Interviewer: What chemical problem does this site pose for a binder?

Designer: It mixes several surfaces. Greasy residues such as V17, L19 and I84 want nonpolar cover, strand edges offer backbone hydrogen-bonding groups, and charges of both signs sit close by: R15, R79 and R86 against D12 and E28. A binder has to cover the grease without stranding a charge or setting like charges together.

Interviewer: The target is a DUF1488 domain-containing protein from Rhodopseudomonas, and the binder is a nanobody. How solid is the evidence?

Designer: The structures and the verdicts are both computed; nobody has measured binding here. Numbering runs straight along each chain, without an antibody scheme.

Interviewer: Then here are the sequences.
The target: MAFTSGSFQGYDEDRSVVLFSMINGDSEVPCAISADAMDFIDGAKRTAPAQREQQFMRLRASIESRAERKFARAELEGRPAGIILRSIDFR
The starting nanobody, and first running best: QVQLVESGGGLVQAGGSLRLSCAASGFTSRPIYNYWYRQAPGKEREWVAAISVPDGSTRYADSVKGRFTISRDNAKNTVYLQMNSLKPEDTAVYYCNVVVLDYSLTFESYWGQGTQVTVSA

Predicted starting complex, target first:
Amino acid sequence: MAFTSGSFQGYDEDRSVVLFSMINGDSEVPCAISADAMDFIDGAKRTAPAQREQQFMRLRASIESRAERKFARAELEGRPAGIILRSIDFR
Amino acid sequence: QVQLVESGGGLVQAGGSLRLSCAASGFTSRPIYNYWYRQAPGKEREWVAAISVPDGSTRYADSVKGRFTISRDNAKNTVYLQMNSLKPEDTAVYYCNVVVLDYSLTFESYWGQGTQVTVSA
């Protein structure tokens, strides 16, 4: 059973997150990463909202790798249990 | 206050069709996923279908692929499940589920009360 890529849902400007999912066997695990976390990974200071989806796609492997680590450590939150990635998760 | 109103369940003969609806109201956060689940007597609740609100992508359980179609009318904030070629093993209570990401960046889900679907041989 592997923790693999799910869907990409896009940038939610109101919450300043990119929404995506991961697949664990038959289950879909909802995920989000903050815009600030993506800028932290990238070393960027001011990424325009229109660039956020391309930014995610460029960083996707790193983002999903960190989601996998949080899943393996059972660092889930919410109902349903999901993964929220913030800047602190990439230090 | 959040309300999910399911409808469209009933009795149908094998090979028949039903269309389930789930009308959602009272949300302050934008839904990100809509799901259909079902639960047959004596069994665990199982996932049936999903639609992602932002891009409209869909996923289906293997047992219903090719027979069921999930769709969403964004203007009415309503999710549908078109069920064709129904089999007795599709008999279950069908539940609508909506997942949101709240303002505090926490996933929240809401469930309807369920609608009974019974497929006779």
């Amino acid at each position: 059973m592997a923790f693999t890529s799910g869907s990409f849902q896009g940038y939610d400007e109101d919450r300043s997150v990119v929404l995506f999912s991961m697949i664990n066997g038959d289950s879909e695990v909802p995920c989000a990463i903050s815009a600030d976390a993506m800028d932290f990974i990238d070393g960027a200071k001011r990424t325009a909202p229109a660039q956020r989806e391309q930014q995610f796609m460029r960083l996707r492997a790193s983002i999903e790798s960190r989601a996998e680590r949080k899943f393996a450590r059972a660092e889930l939150e919410g109902r349903p249990a999901g993964i929220i990635l913030r800047s602190i998760d990439f230090r | 206050q959040v309300q999910l109103v399911e409808s469209g369940g009933g009795l149908v003969q094998a090979g028949g069709s039903l269309r389930l609806s789930c009308a959602a109201s009272g949300f302050t956060s934008r839904p990100i996923y809509n799901y259909w689940y079902r639960q047959a007597p004596g069994k665990e609740r199982e996932w049936v279908a999903a639609i992602s609100v932002p891009d409209g992508s869909t996923r289906y359980a293997d047992s219903v692929k090719g027979r069921f179609t999930i769709s969403r009318d964004n203007a009415k904030n309503t999710v549908y499940l078109q069920m064709n070629s129904l089999k007795p093993e599709d008999t279950a209570v069908y539940y609508c589920n909506v997942v949101v990401l709240d303002y505090s960046l926490t996933f929240e889900s809401y469930w309807g009360q369920g609608t009974q679907v019974t497929v006779s041989a």

Interviewer: What happens to predicted affinity for the target when Y33A and Y103R are introduced into the binder?

Designer: Y33, in the first binding loop, hydrogen-bonds target Q9 and packs against Q9, S21, E28 and P30. Y103, in the third loop, only grazes target R15. With both replacements, predicted affinity rises, so this variant becomes the running best. Neither A33 nor R103 holds a steady contact. In the second loop, though, S52 now packs on Q9, and P54 moves from Q9 to G10 and L19. Perhaps the small alanine leaves room for that loop to settle, but the pair isn't separated.

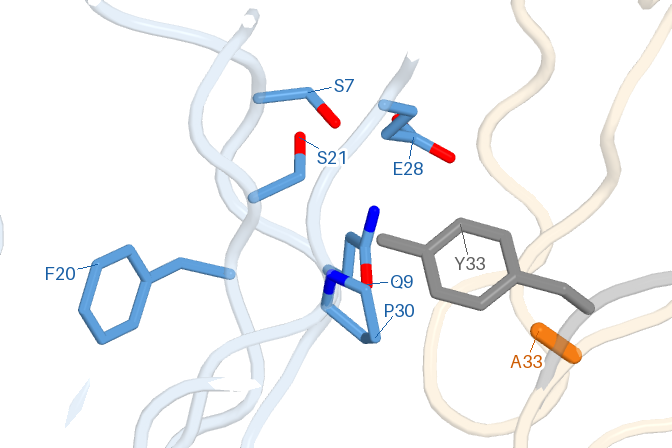
Y33A, with the old side chain in gray, the new one in orange and target residues in blue, including Q9, E28 and P30. In every panel, a dashed line is a polar contact in that particular model; the text counts only contacts that most of the models share.

Interviewer: Would S109G make the binder better?

Designer: S109 is late in the third loop, where its backbone pairs with the backbone of target R79. The prediction says probably, yes, and G109 is carried forward. The backbone pairing is still there and no other contact changes, so the contacts don't explain the gain.

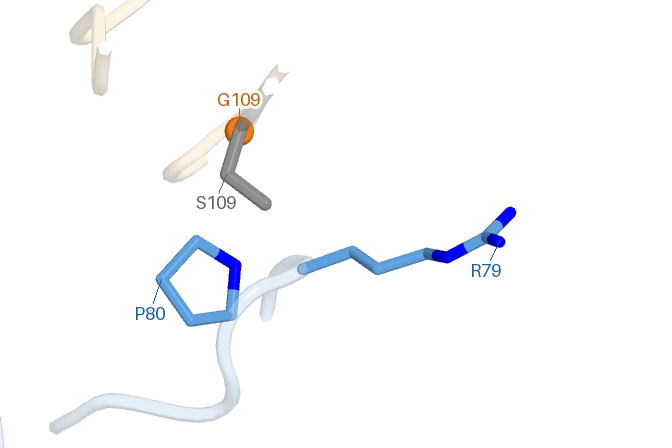
S109G beside target residues R79 and P80.

Interviewer: What do S52A, P54I and D102T do to the binder's predicted affinity for the target?

Designer: In the second loop, S52 packs on Q9 and P54 on G10 and L19. D102, in the third, lightly touches R15. Together the replacements are predicted to raise affinity, and all three join the running best. A52 stays on Q9, T102 still brushes R15, and I54 now packs on G10, Y11 and D12. Isoleucine's longer nonpolar side chain may help there, though no variant isolates it.

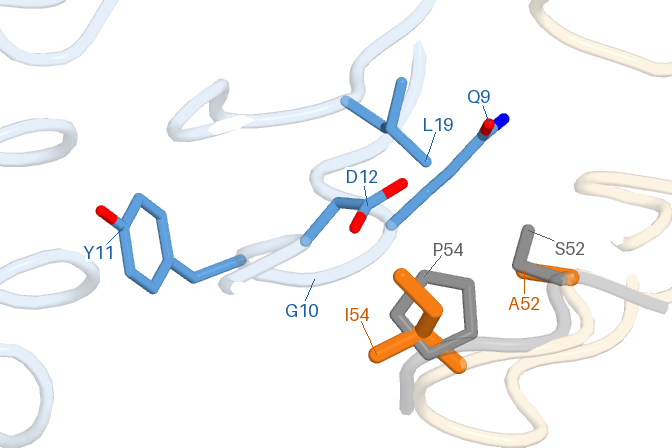
P54I and S52A, with target residues Q9, G10, Y11, D12 and L19.

Interviewer: Is the Y35D, E108D variant a weaker or stronger partner for the target?

Designer: Y35, at the end of the first loop, hydrogen-bonds target E28 and packs on it. E108, in the third loop, skims R79 and P80. The variant is weaker, it appears, and by a large predicted margin, so the running best stays. D35 has no steady contact, while D108 gains a backbone pairing with R79. A likely reason is that aspartate brings a negative charge towards E28, which is negative too.

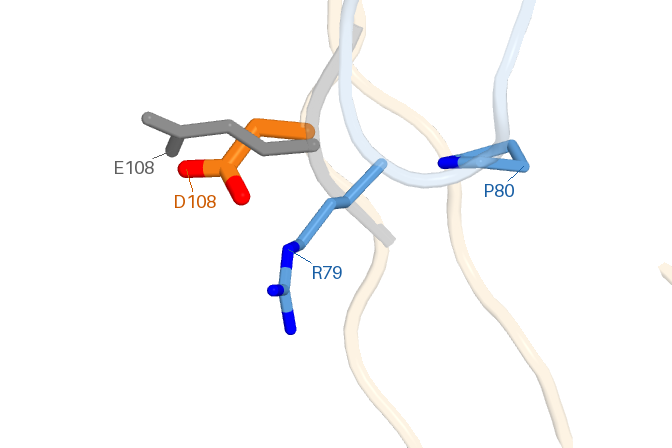
E108D beside target residues R79 and P80.

Interviewer: What is the net effect on predicted binding when the running best is altered to give the T102G, E108K variant?

Designer: Both old residues make light contacts: T102 with R15, E108 with R79 and P80. The prediction is a net loss in binding, and neither replacement is kept. On paper the new residues touch just what the old ones did. Lysine does put a positive charge near R79, so repulsion may contribute, but T102G changes at the same time.

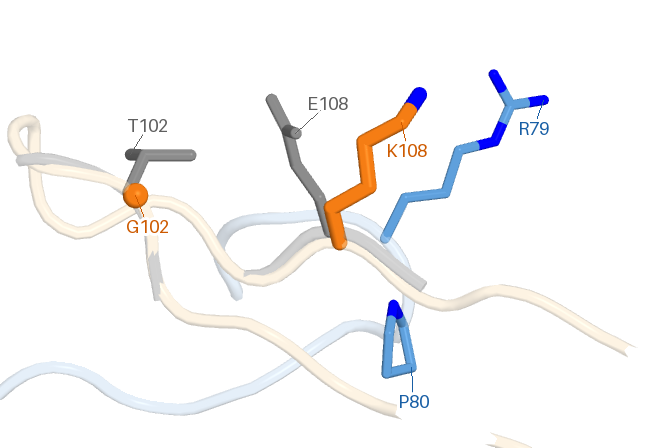
E108K and T102G, with target residues R79 and P80 drawn.

Interviewer: What happens to predicted affinity with R59W, R103Q and F107I?

Designer: R59, just after the second loop, forms a salt bridge with target E28. R103 grazes R15. F107, in the third loop, packs on P30, C31, G82 and I84, and its backbone pairs with that of R79. Predicted affinity falls, and by a lot; the running best is unchanged. The model can't place this variant reliably, so there are no new contacts to read. Losing the arginine's charge and the phenylalanine's aromatic bulk may both matter, but they can't be told apart.

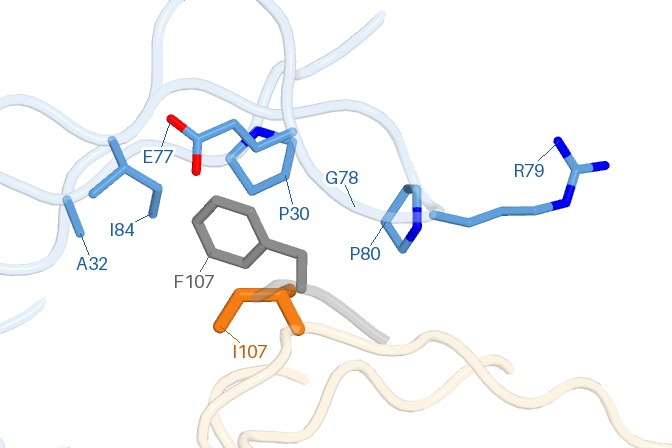
F107I laid onto the earlier design's pose, near target residues P30, A32, R79, P80 and I84.

Interviewer: Would Y35I, L101Y and S104K make the binder better?

Designer: Y35 has its hydrogen bond and packing at E28. L101, in the third loop, packs on R15 and hydrogen-bonds it through its own backbone. S104 brushes R86. Probably not; the variant looks much worse, and it is set aside. Y101 keeps the R15 contacts and spreads over V17, L19, A32 and I84, but I35 and K104 hold nothing steady, and R30 loses a salt bridge with D12. Isoleucine can't replace tyrosine's side-chain hydrogen bond, which may outweigh the added packing.

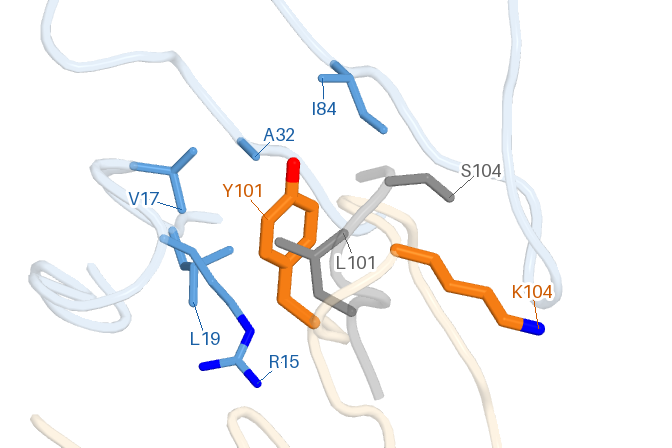
L101Y and S104K, with target residues R15, V17, L19, A32 and I84.

Interviewer: What do S29F and L105D do to predicted affinity?

Designer: S29, in the first loop, lightly touches R15, and L105, in the third, packs on R15 and V17. The pair is predicted to lower affinity, so neither is adopted. F29 finds no steady contact. D105 forms salt bridges with both R15 and R86, yet the variant still loses. Trading a greasy side chain for a charged one gives up the cover over V17, which may cost more than the salt bridges return.

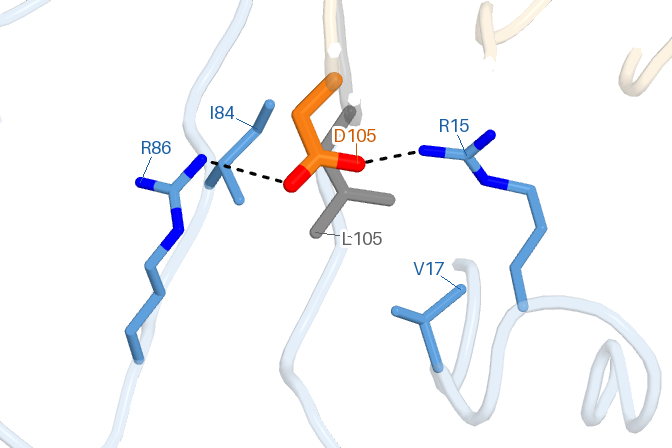
L105D among target residues R15, V17, I84 and R86.

Interviewer: Is the Y35L, V99E, T106I variant a weaker or stronger partner?

Designer: Y35 is the residue bonded to E28. V99 and T106 are both in the third loop, V99 packing on P80 and T106 just reaching G78. Weaker, it appears from the prediction, and the running best stands. E99 still packs on P80 and I106 still skims G78, but L35 has no steady contact. Leucine, too, lacks a group to hydrogen-bond E28, a plausible cause that the other two changes leave unproven.

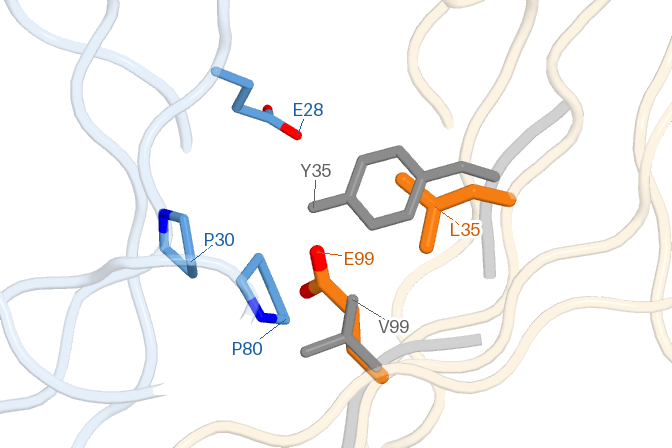
V99E and Y35L, with target residues E28, P30 and P80.

Interviewer: What is the net effect on predicted binding of L101I alone?

Designer: L101 packs on R15 and bonds it through its backbone. No net effect is predicted, so leucine stays. I101 keeps the packing but not the backbone bond, while new contacts appear elsewhere, including one from the S57 side chain to the backbone of target F8. Leucine and isoleucine are alike in size and greasiness, which fits a draw.

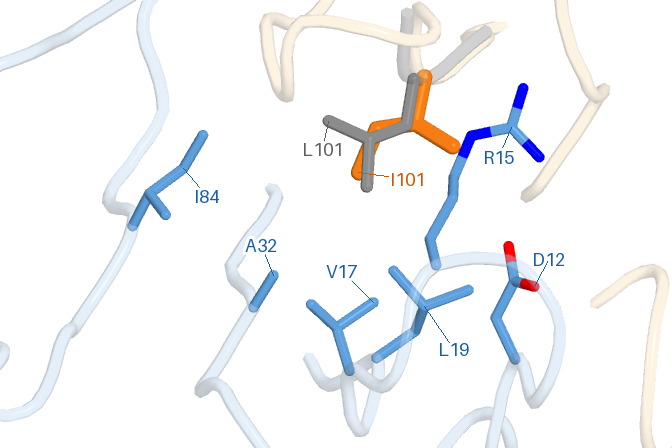
L101I near target residues D12, R15, V17, L19, A32 and I84.

Interviewer: What happens to predicted affinity when I32V, D55S and F107W are introduced?

Designer: I32, in the first loop, packs on L19. D55, in the second, packs on Q9. F107 covers P30, C31, G82 and I84 and pairs with R79 through its backbone. Predicted affinity rises, and all three replacements enter the running best. V32 stays on L19. S55 packs on F8 and Q9, its side chain bonds F8's backbone, and its own backbone pairs with Q9's. W107 keeps the old contacts, adds L19 and A32, and its side chain bonds the backbone of I83. Tryptophan's larger aromatic surface is a reasonable explanation, but the serine may share the credit.

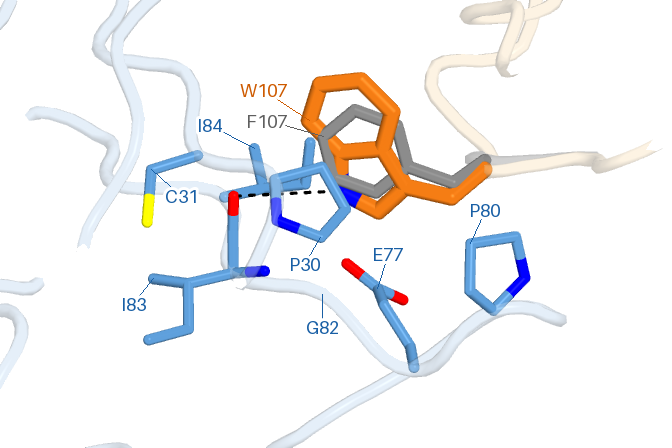
F107W among target residues P30, C31, P80, G82, I83 and I84.

Interviewer: Would T102L make the binder better?

Designer: In the running best, T102 hydrogen-bonds R15 through its backbone. Probably not; the prediction looks unchanged, and threonine is retained. L102 only skims R15, while the T106 side chain picks up a bond to G78's backbone. Since T102's own side chain made no steady contact, swapping it may simply matter little.

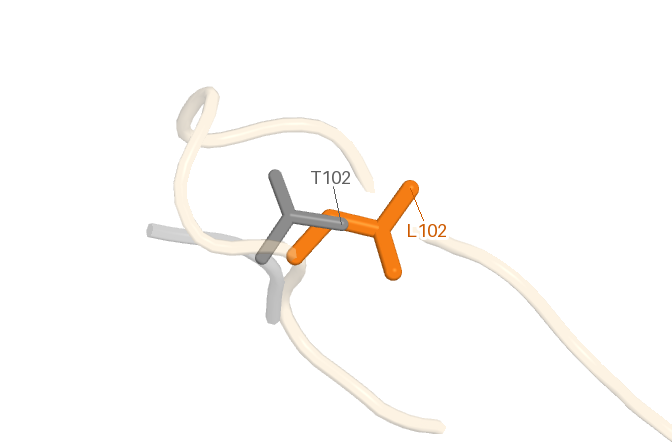
T102L, with no target residue close enough to be drawn.

Interviewer: What do R103N and L105W do to predicted affinity?

Designer: R103 grazes R15, and L105 packs on it. Nothing meaningful; predicted affinity holds steady, and the running best is kept. N103 still grazes R15, while W105 leaves it to pack on V17, S34, I84 and R86. The wide aromatic ring finds other surface to cover, which may balance what it gives up.

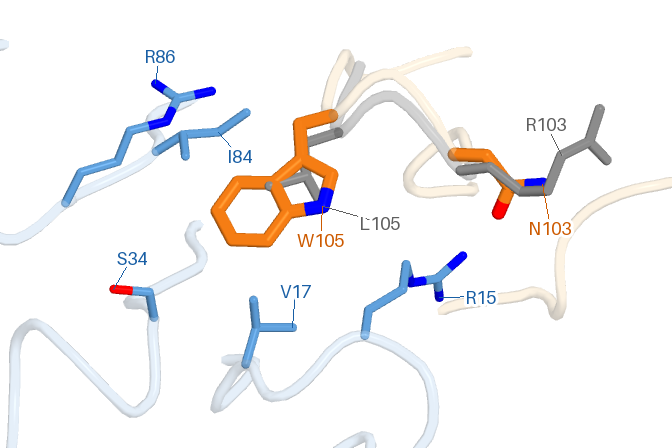
L105W and R103N, with target residues R15, V17, S34, I84 and R86.

Interviewer: Is the S57A, L101K variant weaker or stronger?

Designer: S57, in the second loop, bonds F8's backbone through its side chain. L101 packs on R15 and bonds it through its backbone. Weaker, it appears, and the predicted drop is large; both replacements are dropped. The model gives no trustworthy placement, so new contacts can't be described. Lysine would bring a positive charge up to R15, a likely problem, though alanine also removes the serine's hydrogen-bonding group.

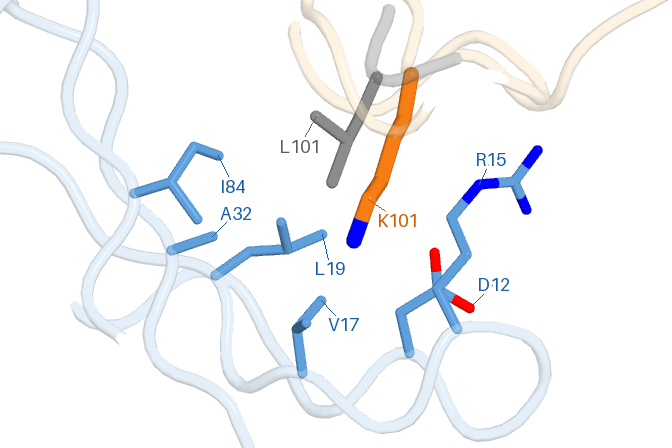
L101K laid onto the earlier design's pose, near target residues R15, V17, L19 and I84.

Interviewer: What is the net effect on predicted binding of Y35E, S55F and L101F?

Designer: Y35 bonds and packs on E28. S55 packs on F8 and Q9 and hydrogen-bonds the backbones of both. L101 holds R15. The prediction is a net loss, and a large one, so the running best remains. F101 spreads over R15, V17, L19, A32 and I84 but loses its backbone bond. F55 keeps its packing without the hydrogen bonds. E35 sits near E28, negative against negative, which is the plainest suspect among three changes.

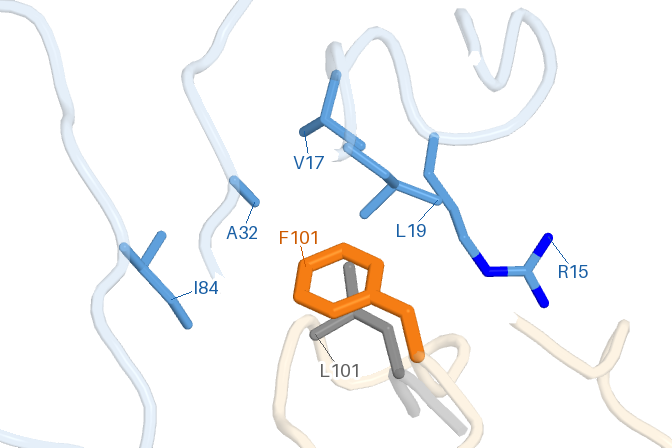
L101F across target residues R15, V17, L19, A32 and I84.

Interviewer: What happens to predicted affinity with S29P, S55N and G109R?

Designer: S29 now hydrogen-bonds R15, S55 has its contacts with F8 and Q9, and G109 pairs with R79 through its backbone. Predicted affinity falls, and nothing is carried forward. P29 holds nothing steady. N55 still bonds F8's backbone but packs on Q9 and G10. R109 packs on P80 and loses the R79 pairing. Setting one arginine near another may be part of the trouble, though the three aren't separated.

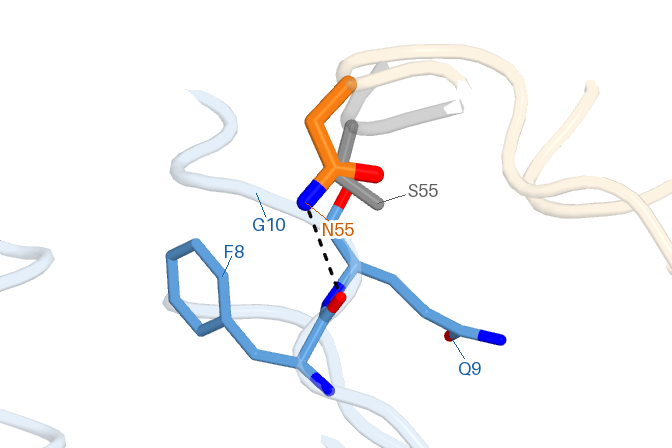
S55N beside target residues F8, Q9 and G10.

Interviewer: Would R30Y, L105F and W107Y make the binder better?

Designer: R30, in the first loop, has no steady contact at this stage. L105 packs on R15, and W107 has its broad packing plus bonds to R79 and I83. Probably not; it looks unchanged by prediction, so the running best stays. Y30 packs on R15, and F105 on R15 and V17. Y107 gives up L19 and the I83 bond, but its side chain bonds the backbones of C31 and A32. Tyrosine is also aromatic and able to hydrogen-bond, which may be why little is lost.

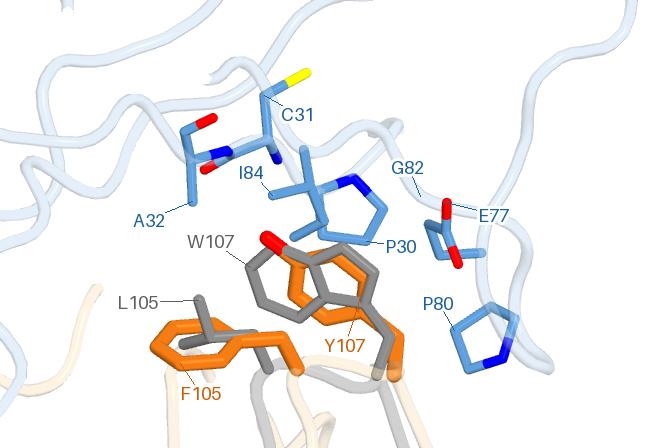
W107Y and L105F, with target residues P30, C31, A32, G82 and I84.

Interviewer: What do V32T and R103Y do to predicted affinity?

Designer: V32 packs on L19, and R103 grazes R15. Nothing meaningful; it is predicted to hold steady, and neither replacement is taken up. T32 stays on L19, and Y103 now packs on R15. Valine and threonine are nearly the same size, which fits the unchanged contact at L19.

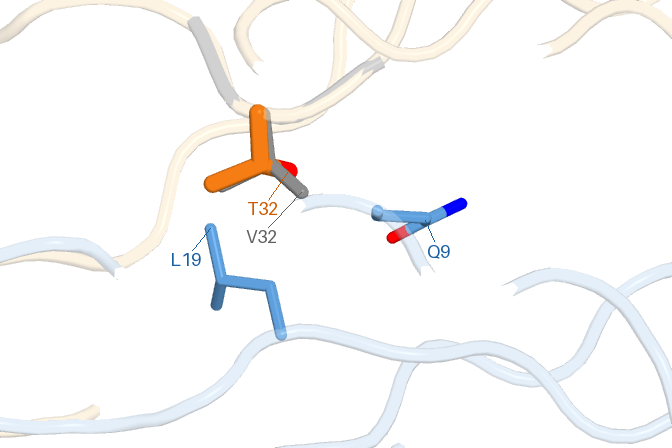
V32T beside target residues Q9 and L19.

Interviewer: So which design is the overall best?

Designer: The one that combines Y33A, Y103R, S109G, S52A, P54I, D102T, I32V, D55S and F107W. It is predicted to be far better than the start, with a confidently modelled interface.
Its sequence: QVQLVESGGGLVQAGGSLRLSCAASGFTSRPVANYWYRQAPGKEREWVAAIAVISGSTRYADSVKGRFTISRDNAKNTVYLQMNSLKPEDTAVYYCNVVVLTRSLTWEGYWGQGTQVTVSA

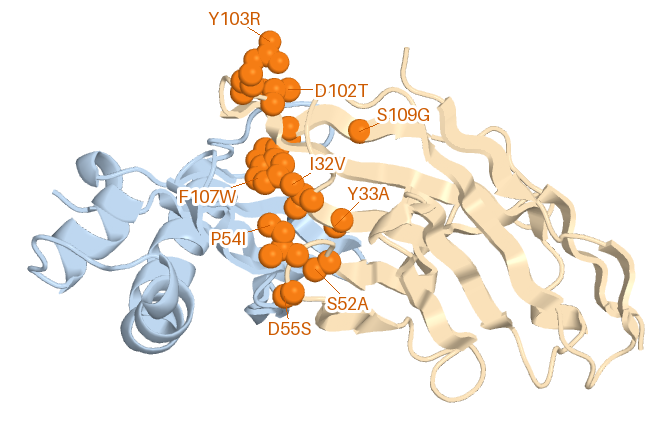
The whole complex, target in pale blue and binder in pale orange, with side chains that differ from the start as orange spheres.

Interviewer: What does this target want from a binder?

Designer: The predictions favor a large aromatic at 107, over P30, C31, G82 and I84. Tryptophan arrives in a better variant and tyrosine in an even one, while isoleucine appears in a much worse one. They favor tyrosine at 35, facing E28: aspartate, glutamate, isoleucine and leucine all sit in losing variants, though never alone. R59 pairs its charge with E28, and its only replacement is in a losing set.

At 55, a small polar serine suits the backbones of F8 and Q9; phenylalanine and asparagine come with losses, again in company. S57 adds a bond to F8, tested only alongside L101K. At 109, glycine is the one clear single-change gain, and arginine there belongs to a losing set.

Position 101 accepts isoleucine in place of leucine, but lysine beside R15 looks risky. Position 105 seems to tolerate leucine, tryptophan or phenylalanine, with aspartate doubtful. Small side chains serve at 32, against L19, and 102 and 103 look forgiving.

What to avoid is negative charge near E28, added positive charge near R15 or R79, and the assumption that more contacts mean tighter binding: several variants here gain contacts and are still predicted to lose.